A nanobody against an Algoriphagus START domain

The target was a START domain-containing protein from Algoriphagus. The site lay mainly across its β-strands and neighbouring loops, where aromatic side chains mingled with charged and polar ones.

Target sequence: MTFFSWILVTQQKDCELRKSADGIEVYTCKMEDSKINSIQSTFTVSSSFTTLSEALFDLNNFHKWQYKIIKTEMLKRISKDEFIYRAELETPWPVSNRDLILHVKMSQTATPQEYHFSAIGKPDFIPPREGFVRVPVSEAHWYIKVLDKNNIHIRHSILIDPGGSIPSWLMNLSLAEGPYETFKNLRNYLGSER

Starting nanobody (VHH): QVQLVQSGGGLVQAGGSLRLSCAASVRISSLVIIGWYRQAPGKQRELVADIEKFFPPEYADSGKGRFTISRDNAKNTVYLQMNRLKPEDTAVYYCHAFLVGDRTVNAWGQGTQVTVSS

All structures and binding effects were computed rather than measured. Residues were numbered sequentially along each chain, with no antibody scheme. Each step made one binder mutation in the best design so far.

1. Engagement of the target by the E52Y variant was predicted to wane. In CDR2, Glu52 had rested on the target's Tyr143 and formed a salt bridge with its Arg155. Tyrosine touched both and hydrogen-bonded to the target's Glu114, but this apparently did not repay the lost ion pair. The mutation was dropped.

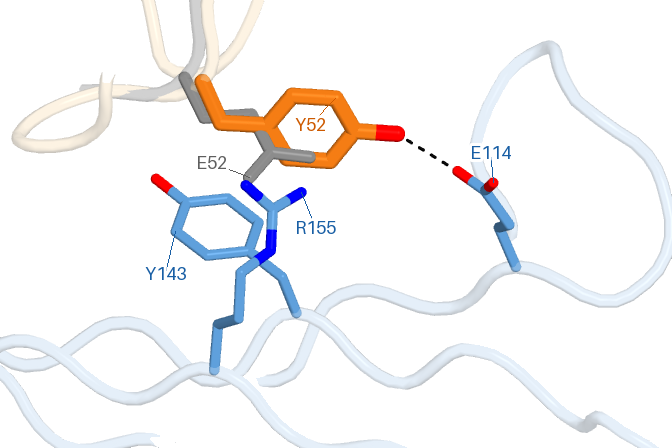
E52Y beside the target's Glu114, Tyr143 and Arg155, with the old side chain gray, the new one orange and target residues blue. Each close-up shows one of several predicted models, with close polar atoms joined by dashes; a bond that most other predictions lack is treated as absent in the text.

2. With G101A, predicted affinity was about maintained. Glycine and alanine at this CDR3 position both only grazed the target's Lys105, so the added methyl group seemed to have little to act on. Glycine stayed.

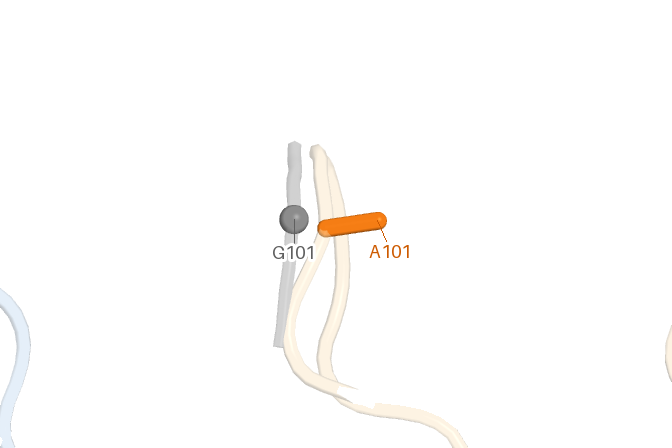
G101A, with no target residue close enough to be drawn.

3. After F98S, the binder was predicted to bind far less readily. Phe98 in CDR3 had lain against the target's Ser107, Thr109 and His116. With serine the complex could not be modelled reliably, perhaps because a small polar side chain left that surface uncovered. The mutation was discarded.

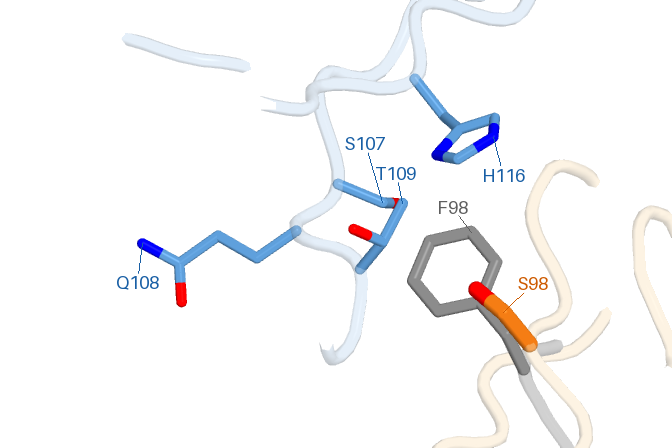
F98S near the target's Ser107, Gln108, Thr109 and His116.

4. Bearing F54I, the binder was expected to bind far less strongly. Phe54 in CDR2 had nestled among the target's Met31, Glu139, His141, Ser157 and Leu159, its backbone hydrogen-bonded to Gln40 of the target. Isoleucine gave no dependable binding geometry. It is also hydrophobic, so its branch next to the backbone may have been the obstacle. Phe54 remained.

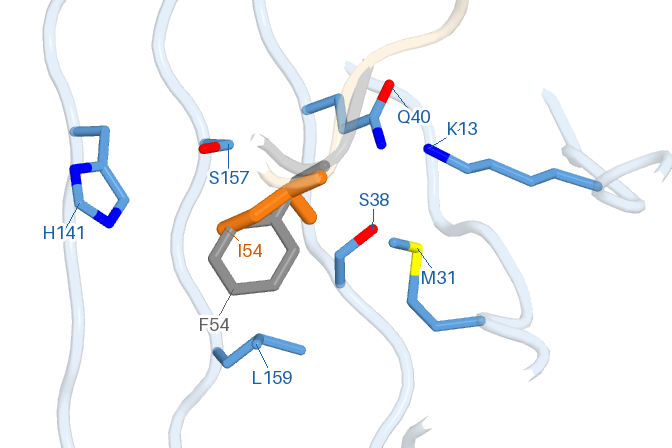
F54I among target residues including Met31, Gln40, His141, Ser157 and Leu159.

5. Modelled engagement by the F98L variant intensified. Leucine kept only the target's Thr109 from the ring's former partners, while the binder's Asn106 gained a hydrogen bond to the backbone of the target's Gln108. Taken with the serine result, this suggested that the position needed nonpolar bulk, and that a more compact group let CDR3 settle better. This became the best design so far.

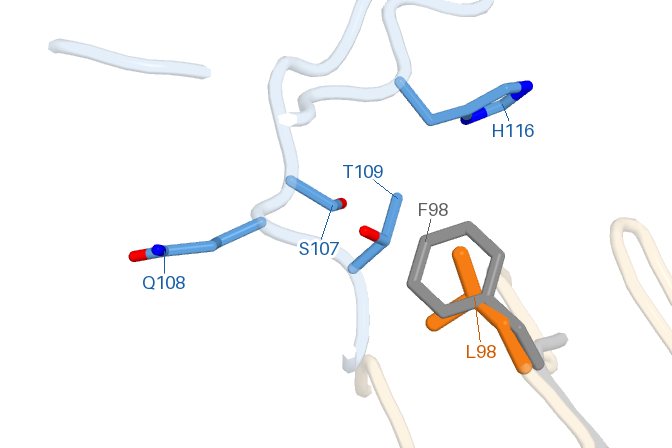
F98L beside the target's Ser107, Gln108, Thr109 and His116.

6. With K53R, computed affinity worsened. Like lysine, arginine at this CDR2 position paired with the target's Glu139, touched its His141 and made a backbone hydrogen bond to its Tyr143. The local contacts thus did not explain the decline, although the binder's Asn106 lost its bond to the target's Gln108. Lysine was kept.

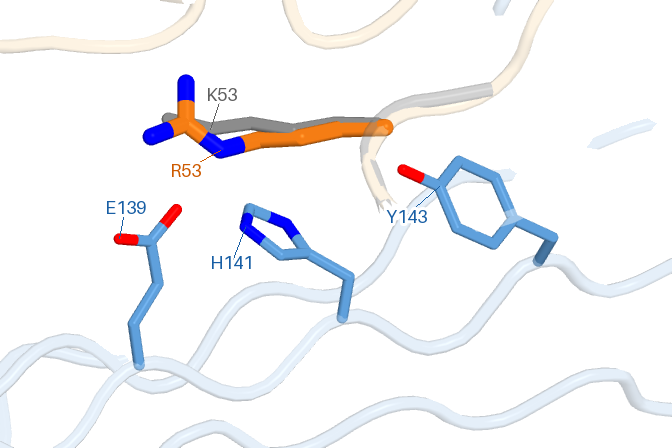
K53R with the target's Glu139, His141 and Tyr143.

7. After T104D, the binder was expected to bind less readily. Thr104 in CDR3 had hydrogen-bonded to the target's Lys105 and Ser107. Aspartate kept the Ser107 bond and formed a salt bridge with Lys105, but no longer packed against Ser107, and the binder's Val32 lost packing on the target's Tyr143. The ion pair may not have offset the cost of stripping water from a carboxylate. Threonine stayed.

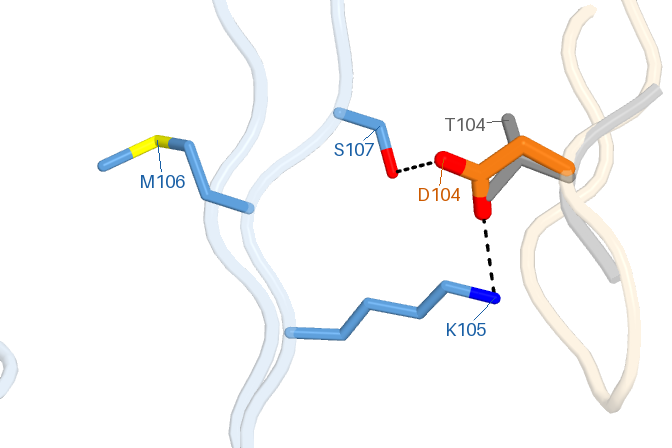
T104D beside the target's Lys105, Met106 and Ser107.

8. Carrying F55W, the binder was predicted to bind more strongly. Phe55 in CDR2 had covered the target's Gln40, Tyr143, Arg155, His156 and Ser157. Tryptophan held all of these, reached the target's Ser41 and Thr42, and hydrogen-bonded to Gln40. Its broader ring probably suited this stretch of strands. The mutation joined F98L in the best design so far.

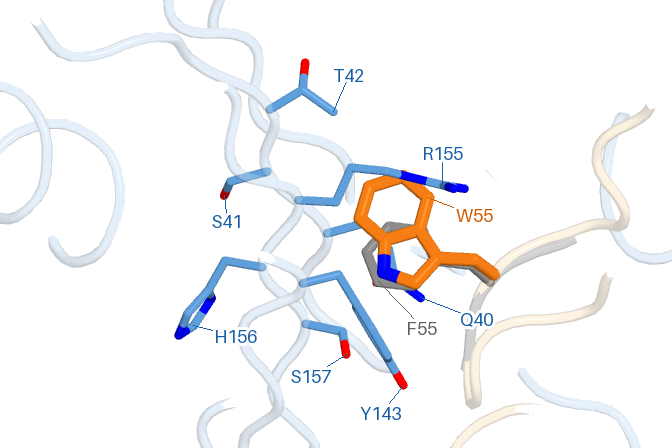
F55W against target residues including Gln40, Ser41, Thr42, Tyr143 and Arg155.

9. Predicted engagement by the E52R variant persisted essentially unchanged. Arginine still touched the target's Tyr143 but traded the salt bridge to its Arg155 for one to its Glu114, at the price of lying near Arg155's like charge. With both signs on offer nearby, either charge could apparently find a partner, which neutral tyrosine could not. Glutamate was retained.

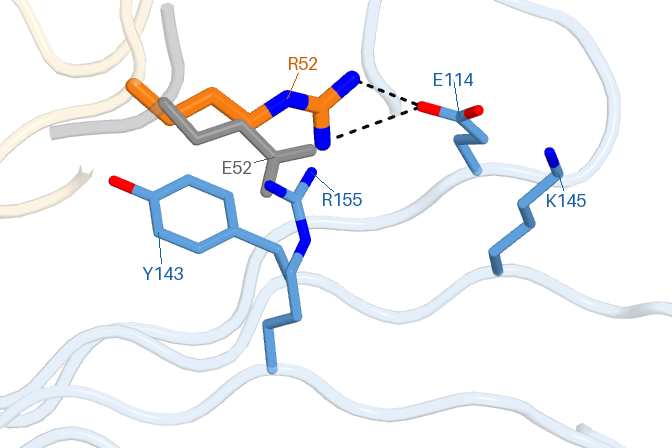
E52R among the target's Glu114, Tyr143, Lys145 and Arg155.

10. With P57G, modelled affinity worsened sharply. Pro57 in CDR2 had only brushed the target's Gln11, and glycine made no lasting contact. Yet the binder shifted: its Val32, Ile33 and Glu52 lost contacts with the target's Tyr143 or Thr109, while its Trp55 and Thr104 gained others. Proline's rigid ring probably held the loop in shape, and it was kept.

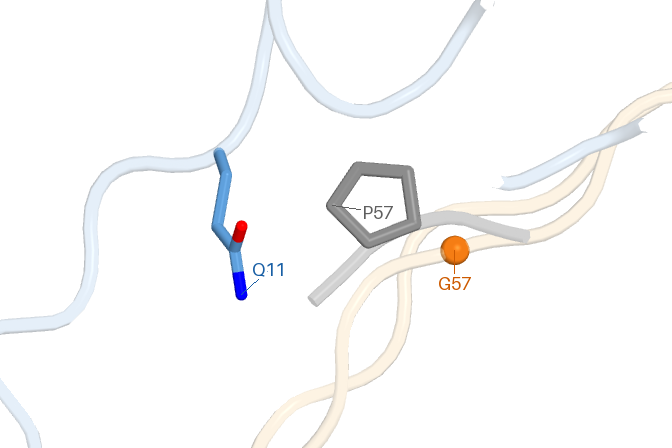
P57G near the target's Gln11.

11. After V32H, the binder was predicted to bind much less readily. Val32 in CDR1 had sat against the target's His116 and Tyr143, with a backbone hydrogen bond to the latter. Histidine yielded no trustworthy model of the complex, plausibly because a larger, polar ring did not fit there. Valine remained.

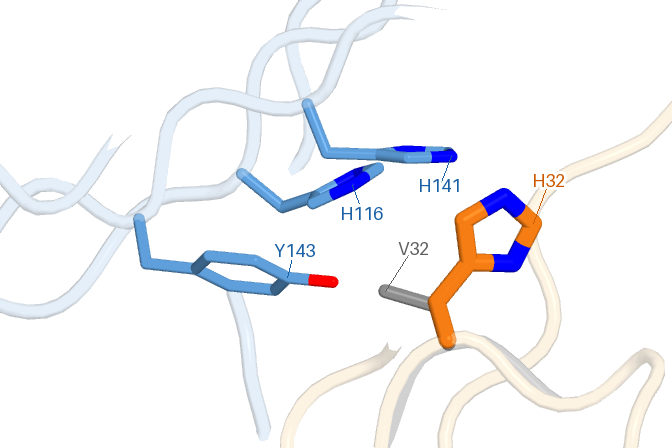
V32H beside the target's His116, His141 and Tyr143.

12. Bearing E58Y, the binder was computed to bind less strongly. Glu58 in CDR2 had lain along the target's Arg155 and formed a salt bridge with it, whereas tyrosine scarcely reached it. The binder's Tyr37 also switched its hydrogen bond from the target's Thr111 to Glu114. Losing the complementary charge was the likeliest cause, and the mutation was dropped.

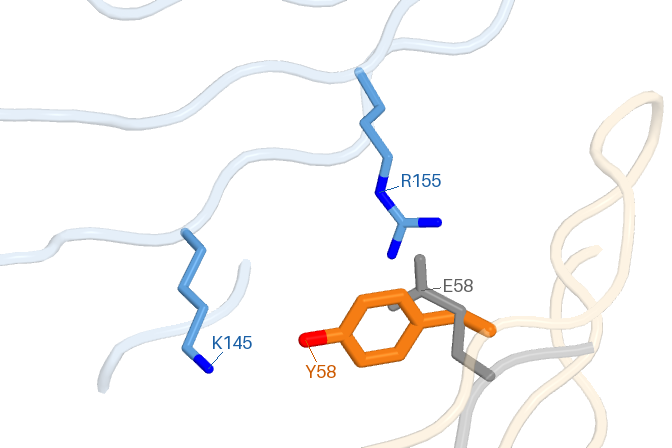
E58Y near the target's Lys145 and Arg155.

13. Engagement by the N106H variant was predicted to intensify. Asn106 in CDR3 had hydrogen-bonded to the target's backbone at Gln108 and Ala110. Histidine kept the Gln108 bond and laid its ring on the target's Thr109, a blend of bonding and packing that seemed to suit this loop. Elsewhere, the binder's framework Ser70 met the target's Phe4, and its Trp55 lost the hydrogen bond to the target's Gln40. The mutation was added to the best design so far.

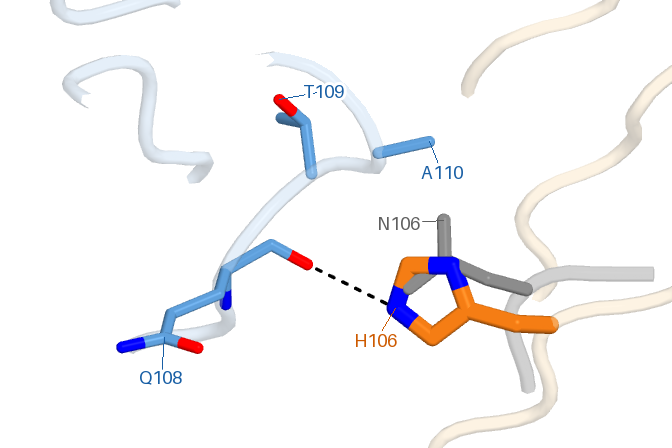
N106H beside the target's Gln108, Thr109 and Ala110.

14. With F54L, expected affinity was roughly maintained. Leucine preserved the contact with the target's Met31 and the backbone bond to its Gln40, exchanging the target's Glu139, His141 and Ser157 for Gln12 and Leu159. Aromaticity therefore seemed dispensable. Unlike isoleucine, both leucine and phenylalanine branch farther from the backbone. Phenylalanine stayed.

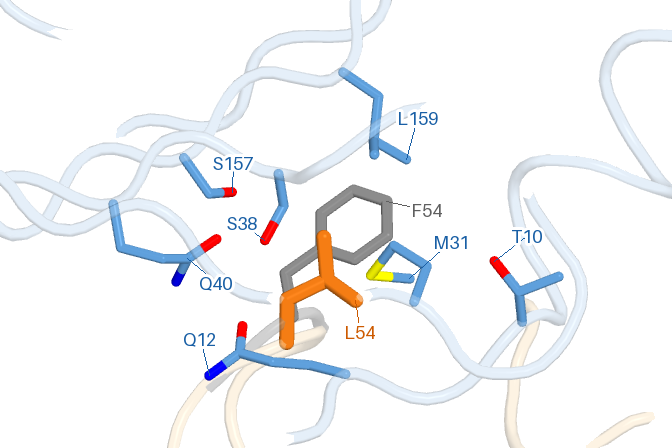
F54L among target residues including Gln12, Met31, Gln40 and Leu159.

15. After V100L, the binder was modelled as binding less readily. Both side chains at this CDR3 position rested on the target's His116. With leucine, however, the binder's Asp102 lost its backbone bond to the target's Lys105, and its Ser70 left the target's Phe4. The extra length may have nudged the loop aside. Valine was kept.

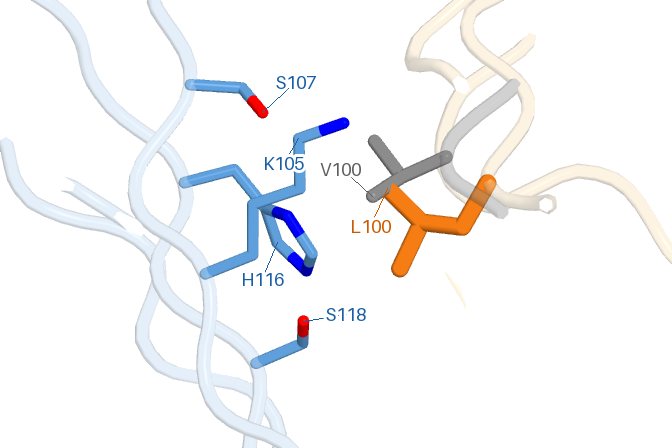
V100L near the target's Lys105, Ser107, His116 and Ser118.

16. Carrying W55R, the binder was predicted to bind less strongly. Arginine hydrogen-bonded to the target's Gln40 and still touched its Tyr143 and Arg155, but gave up its Ser41, Thr42 and His156. Narrower coverage and a positive charge beside Arg155 probably both told against it. Tryptophan remained.

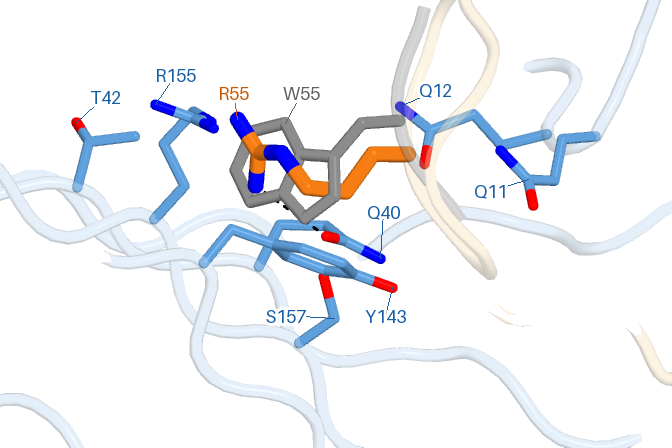
W55R among target residues including Gln40, Thr42, Tyr143 and Arg155.

17. Computed engagement by the Y59M variant persisted much as before. Neither side chain at this CDR2 position held a stable contact with the target, which probably explained the indifference. Tyrosine was retained.

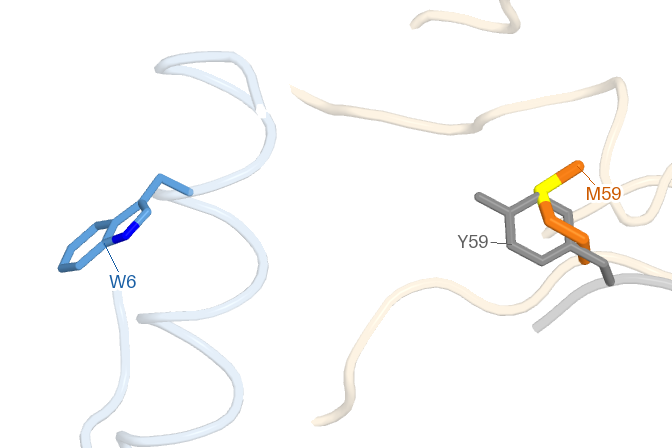
Y59M with the target's Trp6.

The best design overall was F55W+F98L+N106H. It was predicted to bind far better than the starting nanobody, and its interface was modelled with confidence.

Final sequence: QVQLVQSGGGLVQAGGSLRLSCAASVRISSLVIIGWYRQAPGKQRELVADIEKFWPPEYADSGKGRFTISRDNAKNTVYLQMNRLKPEDTAVYYCHALLVGDRTVHAWGQGTQVTVSS

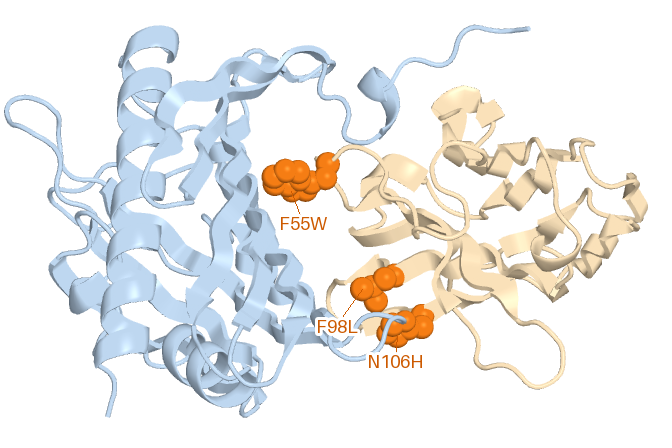
The final complex, with the target pale blue, the binder pale orange and the side chains that differed from the start as orange spheres.

On the target's strands, the predictions favored a broad aromatic ring at binder position 55, phenylalanine or leucine at 54, and a compact valine at 32 against the target's His116 and Tyr143. Around these they favored Lys53 facing the target's Glu139, Glu58 facing its Lys145 and Arg155, and a charge of either sign at 52, with Pro57 apparently bracing the loop. Along the target's Lys105 to Ala110 and nearby His116, they favored moderate side chains in CDR3: leucine at 98, valine at 100, neutral threonine at 104 and histidine at 106. Binder positions 59 and 101 tolerated the mutations tried.

The mutations most to be avoided, by the same predictions, were serine at 98, β-branched isoleucine at 54, histidine at 32 and glycine at 57. Less costly but still disfavored were tyrosine in place of either CDR2 glutamate, arginine at 53 or 55, leucine at 100 and aspartate at 104.